Designing a minibinder against BlaI

The target was the bacterial transcriptional regulator BlaI.

Target sequence: MTPVPRIRLGKLEMAVLEHLWSVRFADAKAVHSIIGTQRGITLNTIQSTLERLHDKGLLSRGKISHAYIYVPKLQREQLMGRIIEDVMTAFSDGKSQPMLSAFVDFAARVDERNLERLERLIAARREAQEPKP

Starting binder sequence: SRQIIEDQIAITAIFYNFLLYLVEAAKKQALATISGYVEPTEESNTPEDMQEDAEELYEMLKEYLRSQKRKSLAALRALLQ

Predicted complex (target, then binder):
């Protein structure tokens, strides 16, 4: 069984998020004026998209007057790192082979000498931790 | 030592290739399971739209990993000079 990350983003969600990374903050009307009108998308759909991104933990929001202002909670690199973590977690949860063993097997299949490289790196790490007399 | 740095370079490259392999496997699983696990949006409800969305996300993730691999290897190679 192959792992499936939990974070899923639709095309409009990605476009809104990319826009917010660029402008740093916006309300629904501002997002709609840039993305929605060009794509023929209603303000209600933009509002729903912003709410879904907020519910996914990707945006923070604050209410000013009668409208929410949305701000990216994660930058692009933080989001990519989180998705990688989800992939690794799903792999560990759904596999009979632990992640570390799978990596070692992968490295050995590429080149058996990688096992010797790994051994030297482990030894160097241990030597660096031992106190000197 | 130079040997330890050379070992780090080799293993770092393989680690990123392993992550890229895992991401590709996750992408294939996501494409295979397109159905009721995805929250519907009114603009993105067909299986074809959901497949395109997943492919775009995983391509972004792979490009991120390729960029991190390049940066990590460049930093390690600089230690040999």

All structures and outcomes here were computational predictions, judged at the binding interface rather than measured.

Design 1. The binder first received E39W in a loop, plus D53Y and L61I in helix 3. E39 had no regular partner, D53 lay against target G10 and hydrogen-bonded to the K11 backbone, and L61 touched target M80, I83 and I84. The modelled interaction stayed about the same, leaving the starting binder as the current lead. W39 reached target R8 and paired backbones with L9, Y53 lost its predecessor's hydrogen bond, and I61 kept the same neighbours. Gains and losses may have cancelled.

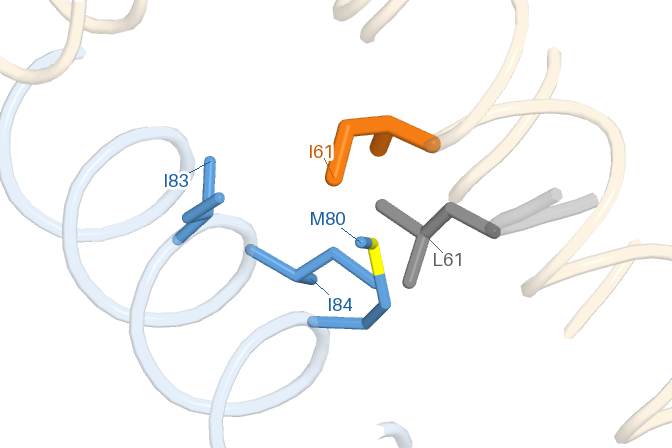
L61I beside target M80, I83 and I84, with the old side chain gray, the new one orange and target residues blue. Each close-up shows one of several predicted models, with close polar atoms joined by dashes; the text goes by what most predictions agree on, which may be fewer bonds.

Design 2. The substitution I14A shortened a helix 1 side chain that rested against target F103, F106, A107 and V110. Predicted binding hardly moved, and the current lead was retained. Alanine reached only F103, but the binder's I11 now touched that ring too, which may have offset the lost hydrophobic contact.

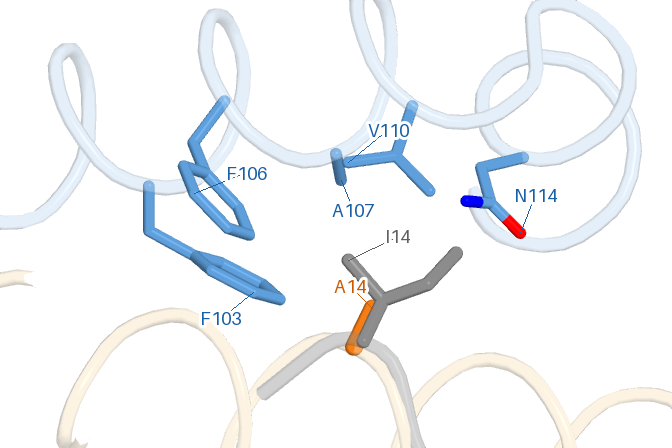
I14A with target F103, F106, A107, V110 and N114.

Design 3. Next came I4E in helix 1, N45D in a loop and L57M in helix 3. I4 touched target R120 and A124, N45 had no lasting contact, and L57 grazed target I7, L9, M14 and I83. The modelled interaction was essentially unchanged, so none was kept. E4 held only target A124, D45 remained unengaged, and M57 met target R8. Placing an acid near target R120 did not produce a new salt bridge.

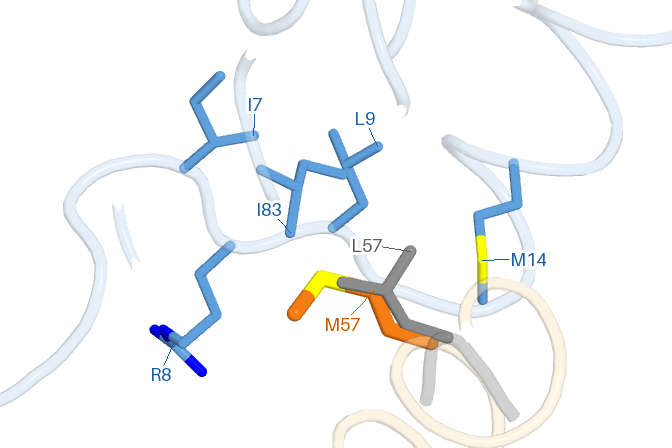
L57M with target I7, R8, L9, M14 and I83.

Design 4. E39D shortened the binder's unengaged loop glutamate by one carbon. The modelled interaction got stronger, and this became the current lead. The binder settled differently, with D39 lying against target R8 and L9, pairing backbones with L9 and forming a salt bridge to K56, despite the nearby negative charge of target E13. Since W39 had made the same backbone bond without a net gain, the salt bridge or the new seating probably contributed.

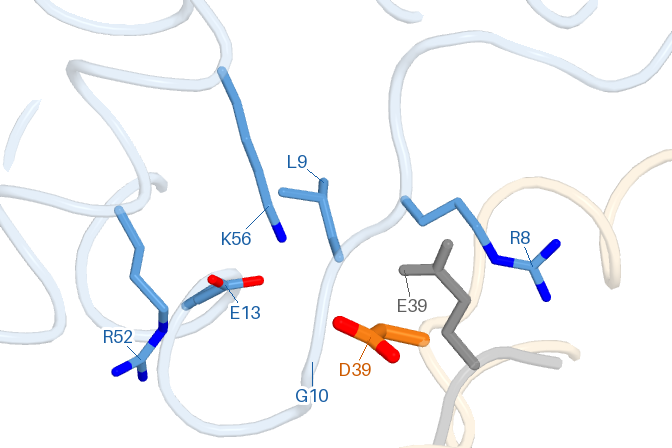
E39D with target R8, L9, G10, E13, R52 and K56.

Design 5. Q3H and Y21F in helix 1 were combined with A26K in the following loop. The old residues touched target R120, F106 and F91, respectively. There was no appreciable change in the modelled interaction, and the current lead stood. H3 let go of its partner, while F21 and K26 kept theirs, suggesting that the tyrosine hydroxyl was dispensable against target F106.

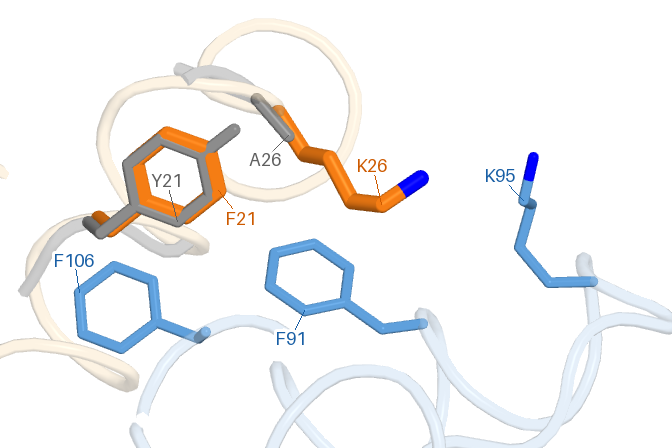
A26K and Y21F with target F91, K95 and F106.

Design 6. This design carried I4M and L22T in helix 1 and Q29K in helix 2. I4 lay against target R120 and A124, L22 against target F91 and M99, and Q29 against that same F91. The modelled interaction became much weaker, and the set was dropped. In a shifted arrangement, M4 kept only target A124, T22 touched target M88 and F91, and K29 disengaged. Binder A26 and A30 also left F91. A small polar threonine may have suited this greasy patch poorly, though no substitution could be blamed individually.

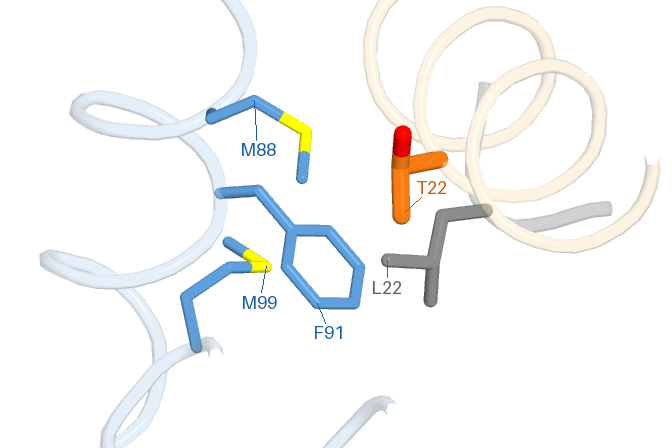
L22T with target M88, F91 and M99.

Design 7. D7E lengthened a helix 1 acid that touched target R117 and L121 and formed a salt bridge with R120. The result was a weaker modelled interaction, so aspartate stayed. E7 actually bridged to both arginines, but binder Q3, L19 and A26 lost their respective contacts with target R120, M88 and F91. Although other contacts appeared, accommodating the longer side chain may have cost more than the added salt bridge returned.

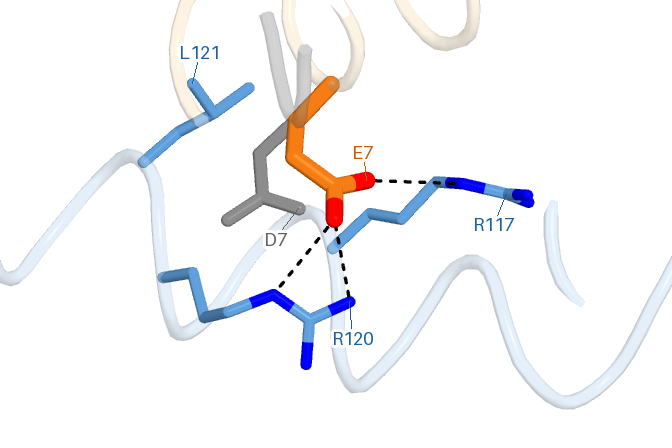
D7E with target R117, R120 and L121.

Design 8. N17E replaced a neutral helix 1 amide resting on target F106 with an acid. The modelled interaction weakened, and the substitution was discarded. E17 still touched that ring, but the binder moved, and its A26, Q29 and A30 all came away from target F91. A plausible cause was the cost of holding a charge against a hydrophobic surface with no positive partner.

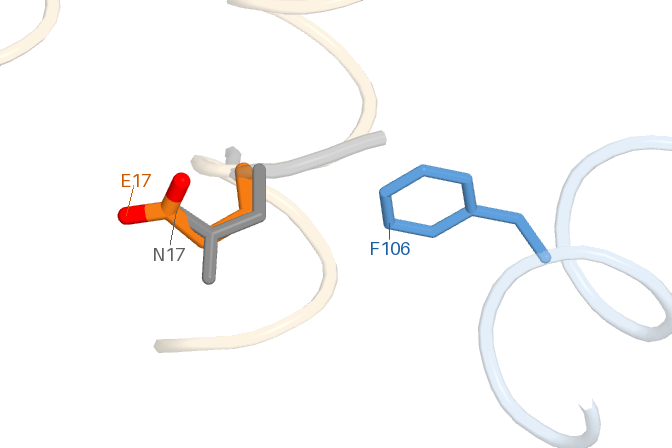
N17E beside target F106.

Design 9. The loop substitution A26M came with G36Q and Y37K in helix 2. A26 touched target F91, and G36 skimmed target P5, I7 and R8. Y37 nestled among target P5, I7, L79 and I83, paired backbones with L9 and hydrogen-bonded to D86. Predicted binding was far weaker, and the current lead held. In the rearranged complex, M26 met target P3, V87 and A90, while Q36 and K37 found no stable partners. Losing the tyrosine's mix of ring packing and hydrogen bonding was a likely cause, although it was not tested alone.

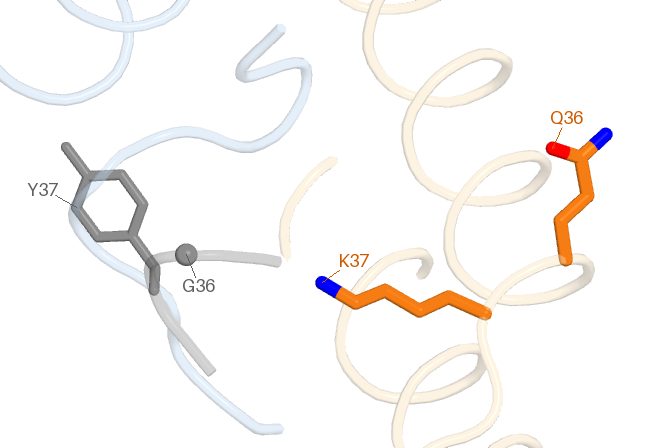
Y37K and G36Q, with the old binder overlaid on the new pose and no target residue near enough to draw.

Design 10. Y21V, A30E and L65R altered helices 1, 2 and 3, where the old residues touched target F106, F91 and I84, respectively. The modelled interaction weakened sharply, and nothing was carried forward. The binder could not be placed reliably, so there were no new contacts to interpret. Chemistry suggested that putting charges against hydrophobic partners while removing an aromatic ring was too disruptive.

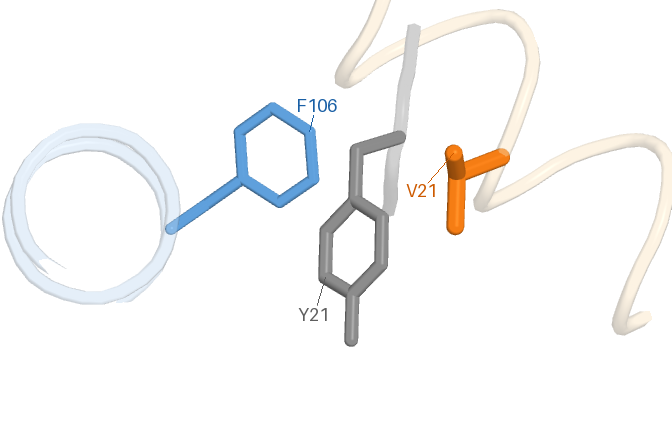
Y21V beside target F106.

Design 11. S44T added a methyl group to a binder loop residue that made no consistent contact with the target. This left the modelled interaction about where it was, and serine was retained. Threonine found no partner either, which probably explained the indifference.

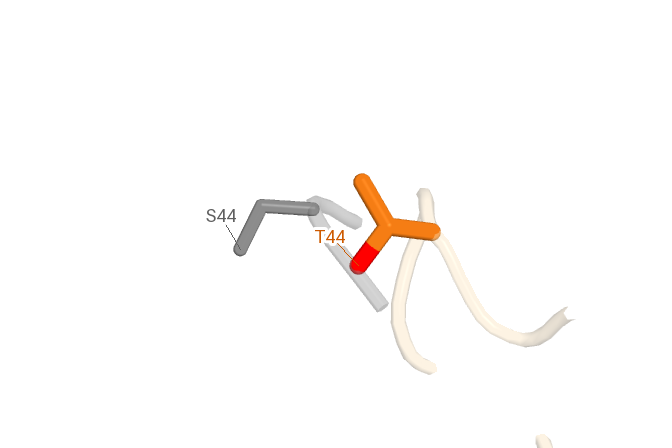
S44T, with no target residue within drawing range.

Design 12. D39E and T41D in the loop were joined by D53H in helix 3. D39 engaged target R8, L9 and K56, T41 had no regular partner, and D53 formed a salt bridge with target K11. The modelled interaction grew stronger, and all three substitutions passed into the current lead. E39 kept the aspartate's contacts, so the shorter acid was not required in this setting. D41 hydrogen-bonded to the backbone of target K11, L12 and E13. H53 bonded to the backbone of target L9 and G10 and lay against G10, K11 and M14, while binder E42 gained a salt bridge to target R52. Backbone NH groups are exposed at the start of a helix, and D41 plausibly capped the target helix beginning at K11, despite the like charge of E13. The credit nevertheless belonged to the combination.

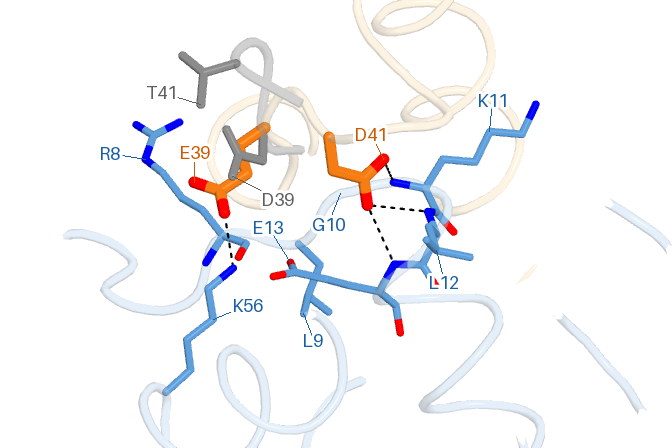
D39E and T41D with target R8, L9, G10, K11, L12, E13 and K56.

Design 13. A30D in helix 2 accompanied V38K and E42R in the loop. A30 touched target F91, the V38 backbone bonded to target R8, and E42 met target L12 and T45 while pairing with R52. A much weaker modelled interaction followed, and the design was set aside. The binder changed position, D30 paired with target R8, and K38 and R42 both disengaged. Reversing the charge facing target R52 and placing an acid beside F91 were both plausible causes, but their effects could not be separated.

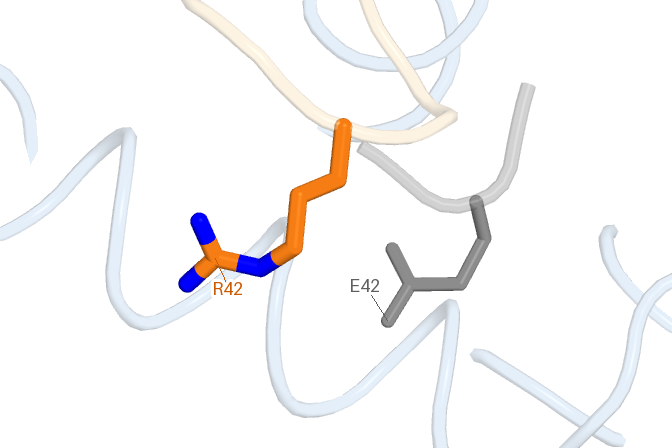
E42R, with the old binder superimposed on the new pose and no target residue close enough to show.

Design 14. Q3R and Y21M in helix 1 were tried with E56A in helix 3. Q3 touched target R120, Y21 touched target F106, and E56 formed a salt bridge with target K11. The modelled interaction held roughly steady, and the current lead remained. R3 stayed against its partner despite their like charges, M21 still covered the target ring, and A56 lost the salt bridge, which therefore seemed dispensable here.

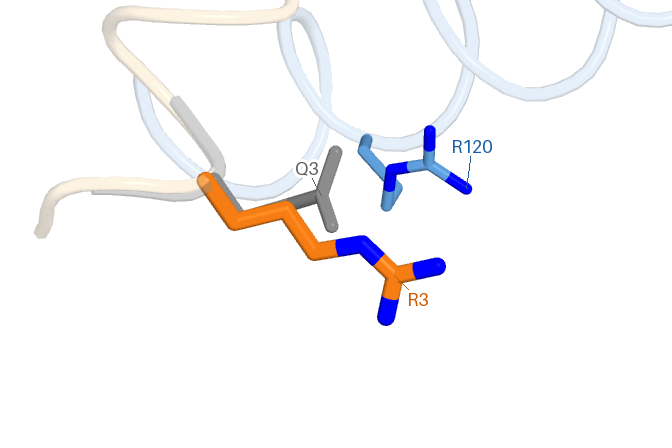
Q3R beside target R120.

Design 15. E43D trimmed a loop acid that lay against target K11, L12 and R39 and formed a salt bridge with the last. Predicted binding was much as before, and the substitution was not adopted. D43 preserved the salt bridge and still touched target K11 and L12, so either length appeared to serve.

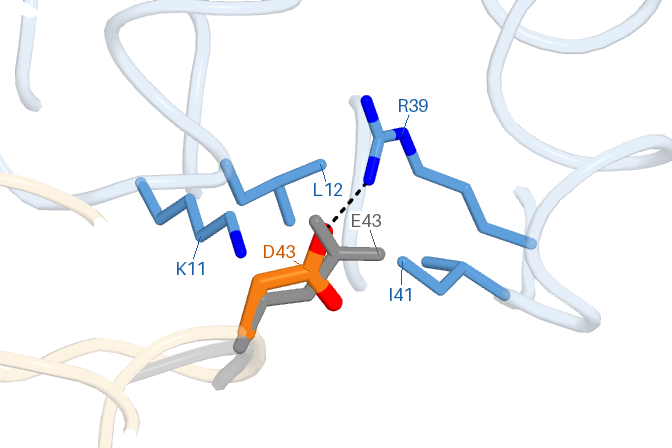
E43D with target K11, L12, R39 and I41.

Design 16. In helix 1, Q8I replaced a glutamine that only brushed target L121. The modelled interaction became neither clearly stronger nor weaker, and glutamine stayed. I8 made fuller contact with that leucine, and binder D7 added a salt bridge to target R117. The contacts did not explain why no benefit followed.

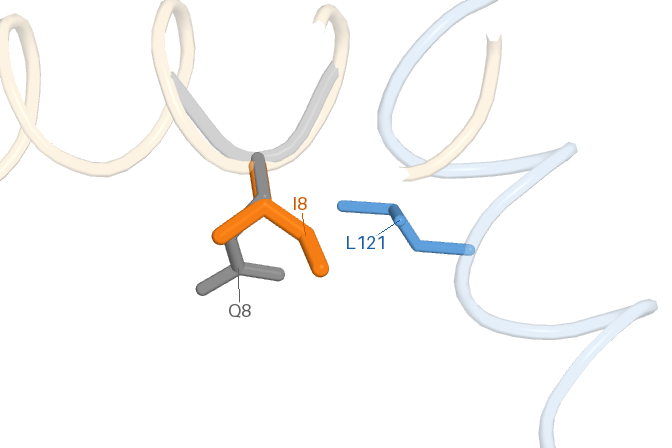
Q8I beside target L121.

Design 17. T33V exchanged a hydroxyl for a methyl group in helix 2, where threonine rested against target D86 and V87. Little changed in the modelled interaction, and the current lead was kept. The similarly shaped valine touched the same residues, suggesting that shape mattered more than polarity there.

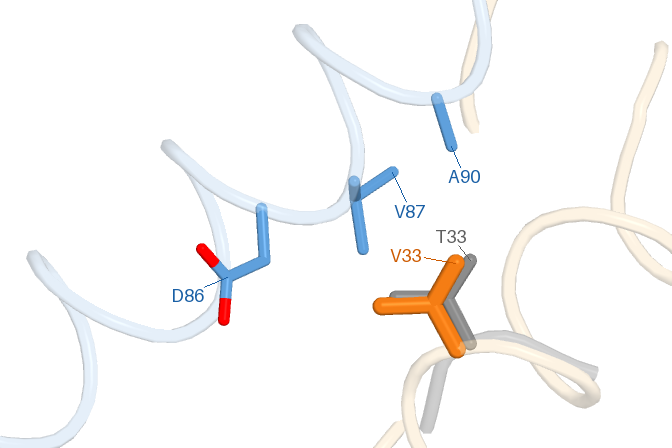
T33V with target D86, V87 and A90.

Design 18. L19F enlarged a helix 1 side chain that touched target M88. The modelled interaction was about equally strong, so leucine remained. F19 kept that contact while binder L22 lost it, so the ring may simply have taken over surface that was already covered.

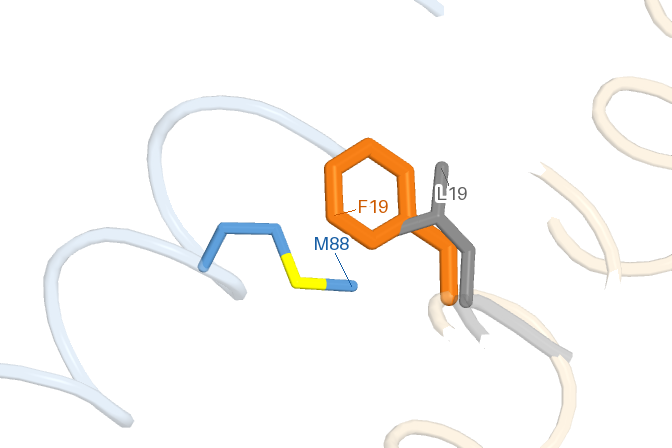
L19F beside target M88.

Design 19. F15L, G36S and L65I fell in helices 1, 2 and 3. F15 touched target F103, G36 lay at the fringe of target I7 and R8, and L65 rested on target I84. The modelled interaction showed no real change, and none was taken up. L15 and S36 behaved like their predecessors, while I65 only grazed its partner. These conservative exchanges apparently preserved enough of the fit.

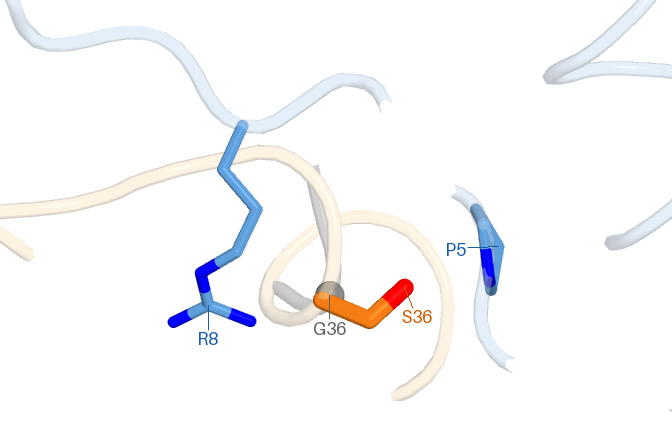
G36S with target P5 and R8.

The best binder overall was design 12, whose modelled interaction was far stronger than that of the starting binder, with a confidently predicted interface. Because position 39 had gone to aspartate and back, it differed from the start only by T41D and D53H.

Final binder sequence: SRQIIEDQIAITAIFYNFLLYLVEAAKKQALATISGYVEPDEESNTPEDMQEHAEELYEMLKEYLRSQKRKSLAALRALLQ

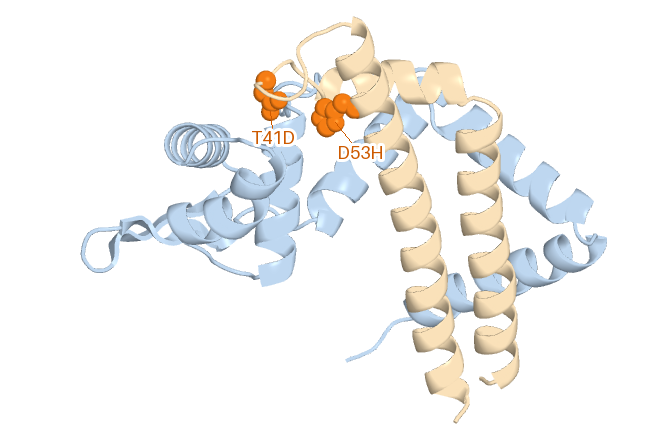
The whole final complex, with the target pale blue, the binder pale orange and the side chains that differ from the start as orange spheres.

Taken together, the predictions favored a polar grip on the target's stretch from R8 to M14, where a loop runs into a helix. Binder D41 and H53 together supplied hydrogen bonds to that backbone. Around them, acids at binder positions 39, 42 and 43 paired with target K56, R52 and R39, respectively. Either acid served at 43, whereas at 39 glutamate engaged in the company of D41 and H53 but not in the starting binder.

They also favored broad, mostly hydrophobic coverage of the target's later helices. Binder I11 met target L118 and L121, binder F18 met target F103 and F106, binder L22 and A30 met target F91, and binder L61 and L65 met target I84. A tyrosine at binder position 37 linked target L9 with I83 and D86, and aspartate was preferred to glutamate at position 7. Positions 14, 15, 19 and 33 accepted other nonpolar side chains, as did 21 with phenylalanine or methionine, all without predicted gain.

The predictions disfavored glutamate at binder position 17. Less certainly, because the substitutions came in groups, they also argued against acids at 30, threonine at 22, arginine at 42 or 65, and removing Y37. Every weaker design that could be placed had lost some contact with target F91, so the modelled results favored keeping that ring covered while satisfying the target's exposed backbone around K11.